A phenylalanine stood on a loop of the target, offering a greasy ring beside strands that mixed hydrophobic and charged side chains. The target was a DIX domain-containing protein from Bilateria, possibly just one domain of it, and the binder was a nanobody. All structures and binding outcomes here were predicted by computation, and none was measured in an assay.

Target: MGSETEVTYFFCGEEIPYRRRMKTHSLTLGHFKEQLRKKGHYRYYFKRASDEFQCGAVFEEVLDDSSVLPRYQGKILGKVERMD

Starting nanobody: EVQLAESGGGLVEPGGSLRLSCAASGRTIRDRTMGWGRQAPGKQRELVATISSDGDTSYVDSVKGRFTISRDNAKNTVYLQMNSLKPEDTAVYYCNALWFDSSGDHALSWGQGTQVTVSS

Numbering ran sequentially along each chain, without an antibody scheme. That phenylalanine, target F53, was touched by binder L47, L98 and L108. The binder's CDR3 lay along a target strand, with H106 hydrogen bonded backbone to backbone to target F59, and L108 to target F59 and E61. Binder W99 leaned on target Y45, while binder D101 and D105 formed salt bridges with target K79. Each mutant was built on the best design so far, the incumbent, and compared with it. All mutations were in the binder.

For the binder carrying A107F, association with the target was predicted to be favored over the starting design. This CDR3 alanine had reached only target Y45, whereas phenylalanine also lay against target F59 and K79. The ring probably filled vacant space among the aromatic side chains and the hydrocarbon stem of the lysine. This mutant became the incumbent.

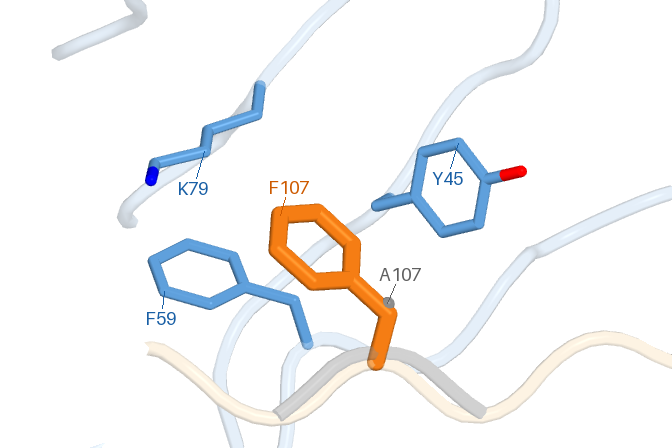
A107F with target Y45, F59 and K79, showing the old side chain in gray, the new one in orange and target residues in blue. Dashes in these pictures mark polar contacts in a single prediction; the discussion ignores those that don't recur across predictions.

The D105L+F107V+S109T mutant lost a great deal of predicted affinity. In CDR3, leucine at 105 still touched target F59 but could not form the salt bridge to K79, and valine at 107 retained only target Y45. T109 settled against that tyrosine while binder W99 left it, and binder D101 sat near the like charge of target E81. Losing the bridge or the ring could each have hurt, but their effects could not be separated.

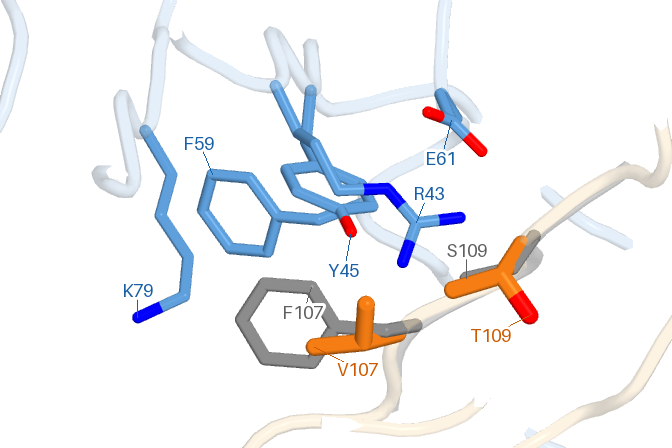
F107V and S109T with target R43, Y45, F59, E61 and K79.

The L108Y mutation severely compromised predicted affinity. The CDR3 leucine had nestled against target F53, V58 and E60 while its backbone paired with the target strand. With tyrosine, the binder could not be placed reliably. A long, rigid ring may have been too much to accommodate so close to the paired backbones.

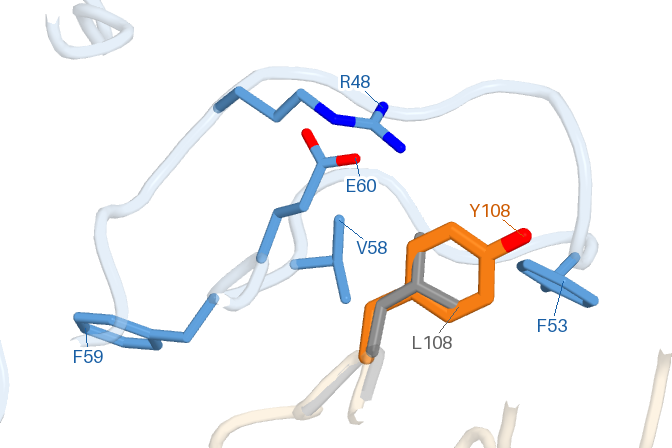
L108Y with target R48, F53, V58, F59 and E60.

Carrying S109P, the modelled complex appeared less stable than the incumbent. Serine and proline both merely grazed target R43, Y45 and E61, but binder W99 lost its contact with Y45. Proline restricts the backbone and lacks an amide hydrogen, so it may have disturbed CDR3 right beside the paired stretch.

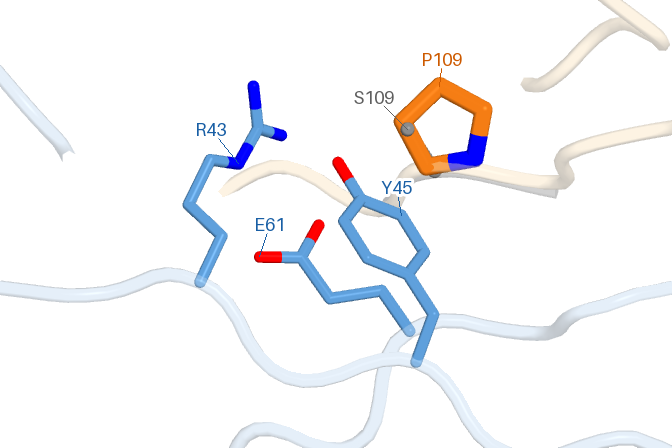
S109P with target R43, Y45 and E61.

Predicted binding after T33S+N96H+D101P was weaker. In CDR1, shortening T33 to serine gave up a contact with target F53, although histidine at CDR3 position 96 met that ring more fully than asparagine had. Proline at 101 removed a salt bridge to target K79, and binder W99 again parted from target Y45. The added contact apparently did not cover these losses.

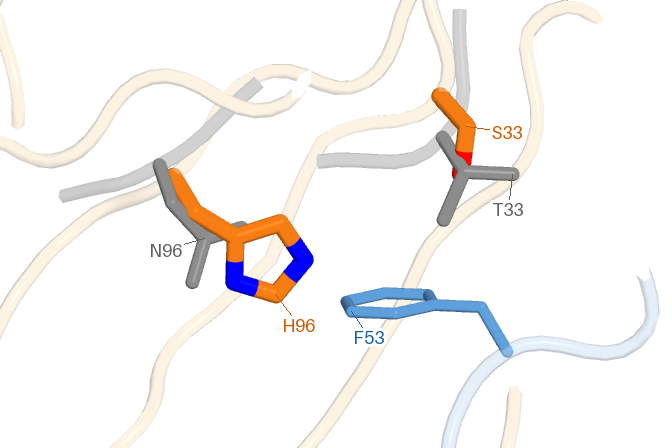
N96H and T33S with target F53.

With N96T+D105I+S109W, association was computed to be strongly disfavored relative to the incumbent. No dependable arrangement of the complex emerged, so the new contacts were unknown. Isoleucine could not reproduce the salt bridge from D105 to target K79, and tryptophan added much bulk where serine had only brushed the target. N96 had been marginal against target F53, and no single mutation could be blamed.

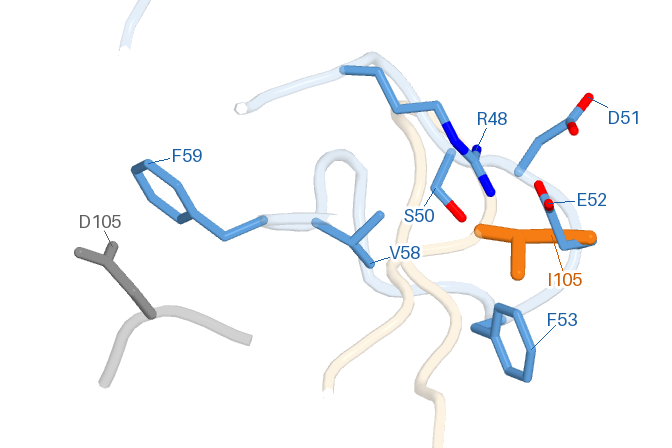
D105I, with the mutant laid onto the earlier design's pose, among target residues including F53, V58 and F59.

The H106A mutant gained predicted affinity. Histidine at this CDR3 position had touched target C55, and alanine touched both C55 and V58 while keeping the backbone hydrogen bond to target F59. Binder F100 now reached C55 as well. A methyl group seemed to suit this nonpolar patch, perhaps by letting the loop settle closer. H106A joined A107F in the incumbent.

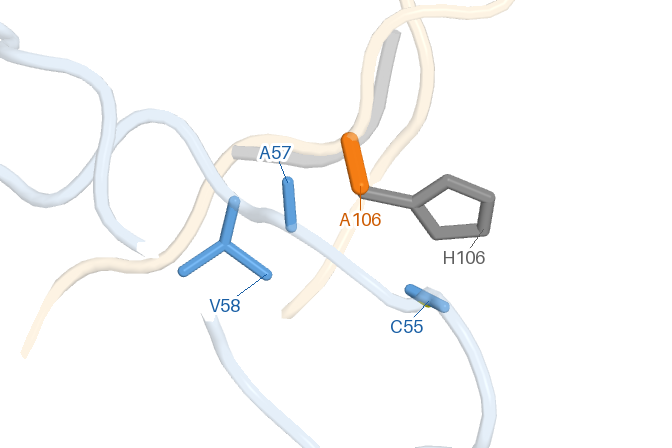
H106A with target C55, A57 and V58.

The R30S mutation left predicted affinity about where it was. Neither arginine nor serine at this CDR1 position made a lasting contact with the target, which probably explained why removing a positive charge mattered so little. The incumbent kept its arginine.

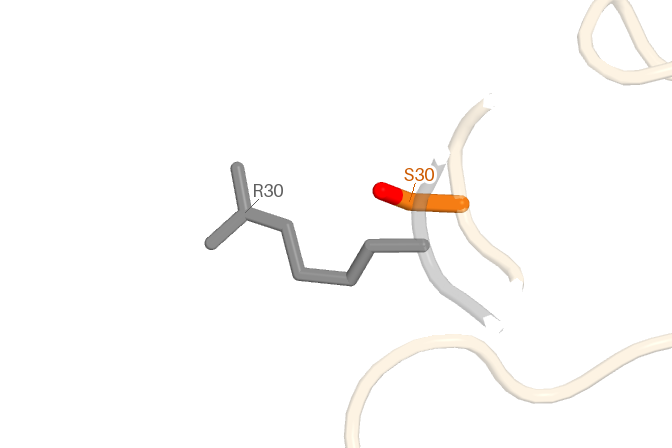
R30S, with no target residue close enough to be drawn.

Carrying L98M+W99T+S109R, the predicted complex appeared far less stable than the incumbent. In CDR3, M98 touched target C55 as well as F53, but T99 abandoned target Y45. R109 traded the hydrogen bond that serine now made to target E61 for one to Y45 and a salt bridge to target E81, while approaching the positive charge of target R43. Binder V2, F100 and V108's predecessor L108 lost contacts with target R43, C55 and V58, respectively. A new salt bridge, even with added framework contacts, was no guarantee of a better interface.

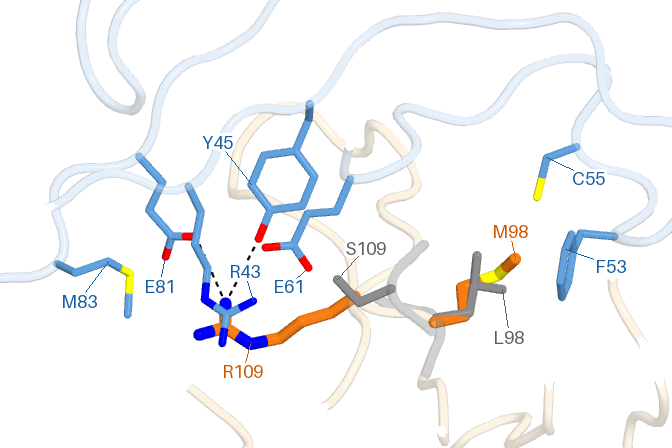
S109R and L98M with target residues including R43, Y45, F53, C55, E61 and E81.

Binding after A106M was predicted to be much weaker. The binder shifted, and position 106 left target C55, V58 and F59 for target R20, M22, L27 and Q35, pairing its backbone with R21 and K23 instead. Binder F100, L108 and S109 also lost contacts. The long methionine probably fitted poorly where alanine had sat, and the alternative placement did not compensate.

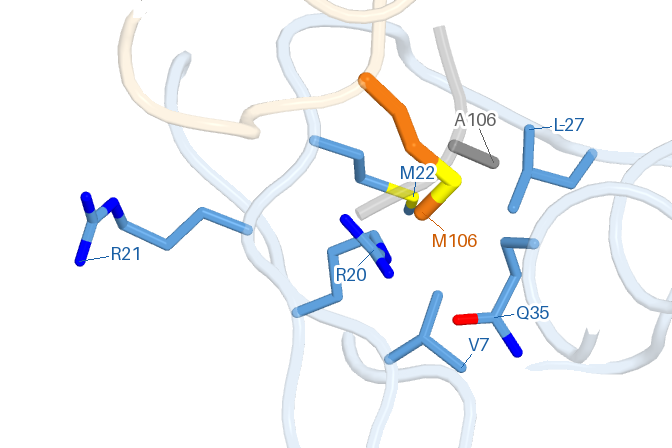
A106M, with the old binder laid onto the new pose, near target R20, R21, M22, L27 and Q35.

For the binder carrying L98I, predicted association was disfavored relative to the incumbent. Both CDR3 side chains rested against target F53, so the contacts did not explain the decline. Isoleucine branches closer to the backbone than leucine, which may have altered the local fit.

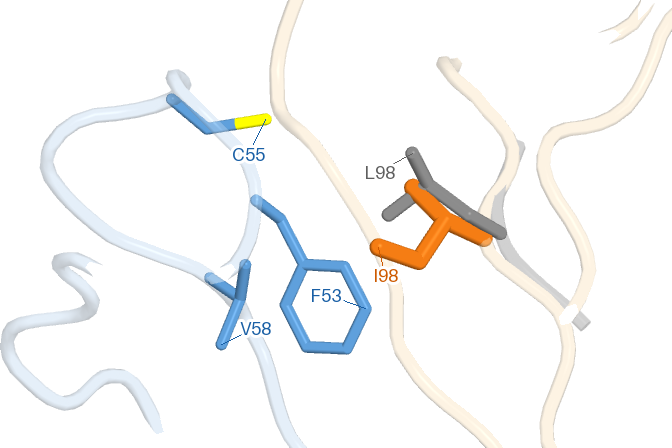
L98I with target F53, C55 and V58.

The F107T mutant suffered a large loss of predicted affinity. Phenylalanine had spanned target Y45, F59 and K79, and with threonine the binder found no convincing placement. This single mutation supported the inference that the site rewarded a broad hydrophobic ring, which a short, partly polar side chain could not replace.

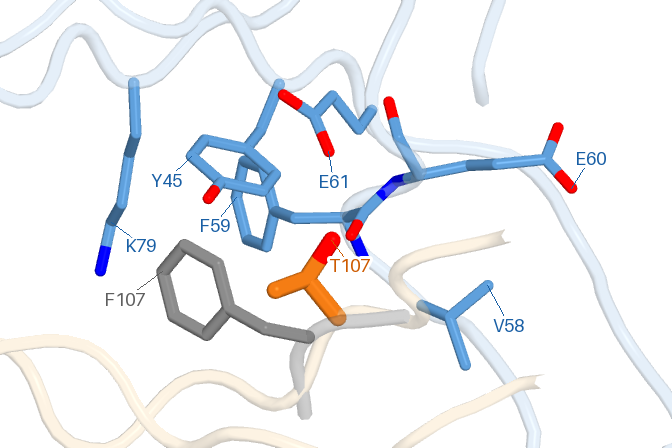
F107T, with the mutant laid onto the earlier design's pose, near target residues including Y45, F59 and K79.

The L98R+D105W+A106I mutations together cut deeply into predicted affinity. R98 stayed against target F53 but brought a charge to a hydrophobic contact. W105 touched target K47 and F59, at the price of the salt bridge to K79. I106 preserved the contacts of alanine, yet binder F100 lost target C55. Any of these changes could have contributed.

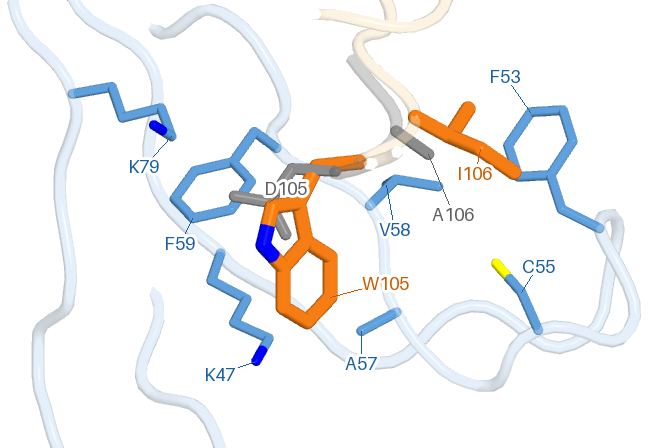
A106I and D105W with target residues including K47, C55, V58, F59 and K79.

Carrying T50L+A106M+L108Y, the modelled complex appeared much less stable than the incumbent and had no well-defined geometry. T50 in CDR2 had touched target F53, while A106 and L108 had anchored the strand pairing. A106M and L108Y had each been damaging alone, so the result said little about T50L.

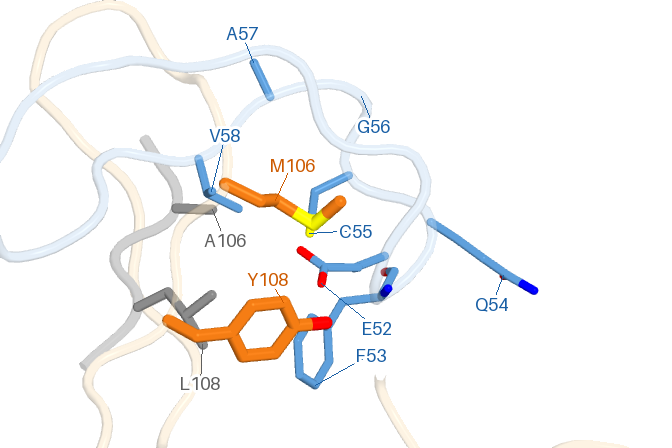
L108Y and A106M, with the mutant laid onto the earlier design's pose, near target residues including F53, C55 and V58.

Predicted binding after L108K was far weaker, and the binder's position became uncertain. Acidic target residues lay nearby, but the leucine's side-chain partners had been target F53 and V58. A long, charged lysine was probably a poor match for those nonpolar neighbors.

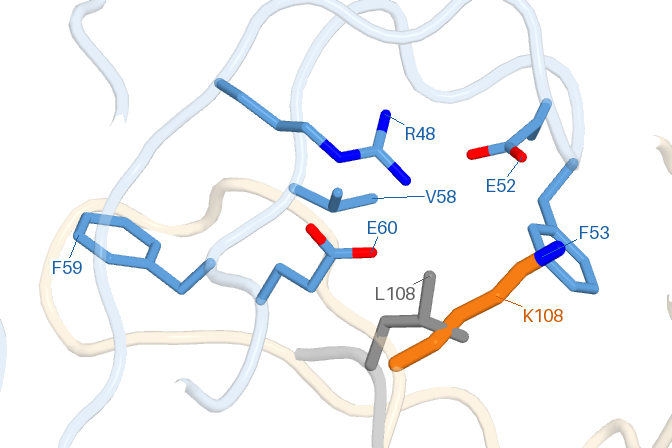
L108K, with the mutant laid onto the earlier design's pose, near target residues including E52, F53, V58 and E60.

With R32M+T33Q+L108V, association was predicted to be favored over the incumbent. In CDR1, position 32 remained without a stable target contact, and position 33 still only skimmed target F53. V108 kept the leucine's contacts with target F53 and V58 and its backbone bonds to F59 and E61. Binder N96 came against F53, binder L98 moved from F53 to target C55, and binder E1 gained a backbone hydrogen bond to target R43. Valine is compact and favors strands, which may have helped, but no mutant isolated its effect. All three mutations were kept.

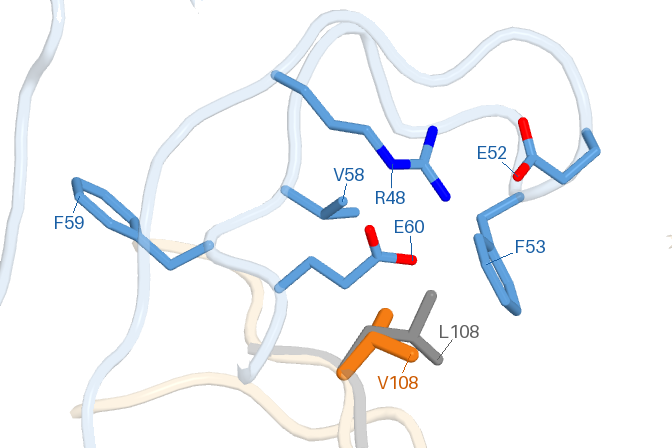
L108V with target residues including F53, V58, F59 and E60.

The best design overall was therefore R32M+T33Q+H106A+F107's founding mutation A107F+L108V. It was predicted to bind far better than the starting nanobody, with a confidently modelled interface.

Final nanobody: EVQLAESGGGLVEPGGSLRLSCAASGRTIRDMQMGWGRQAPGKQRELVATISSDGDTSYVDSVKGRFTISRDNAKNTVYLQMNSLKPEDTAVYYCNALWFDSSGDAFVSWGQGTQVTVSS

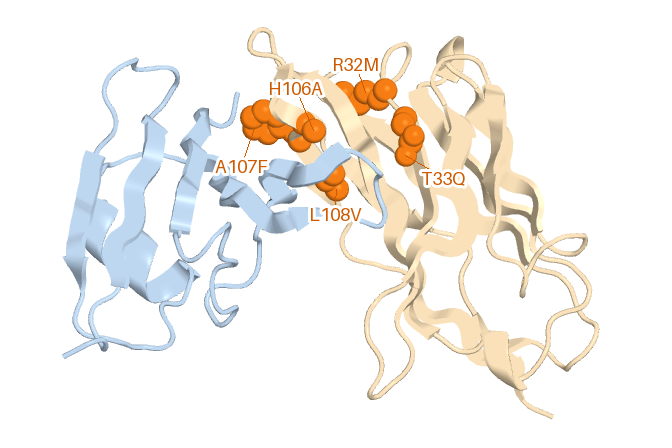
The final complex, with the target in pale blue, the binder in pale orange and side chains that differ from the start as orange spheres.

The predictions favored a binder whose CDR3 paired with the target backbone at F59 and E61, with well-sized side chains at binder positions 106 to 108. Position 106 did best with a small alanine against target C55 and V58, and position 107 with phenylalanine across target Y45, F59 and K79. Position 108 suited a modest aliphatic residue, leucine or valine, against target F53 and V58.

Around that core, the favored designs kept binder L98 near target F53 and C55, tryptophan at 99 against target Y45, serine at 109, and aspartates at 101 and 105 facing target K79, though W99 and the aspartates were only changed alongside other mutations. The predictions argued against methionine at 106, threonine at 107, tyrosine or lysine at 108, proline at 109 and isoleucine at 98. Added bulk was clearly rewarded only at 107, where there appeared to be room to fill.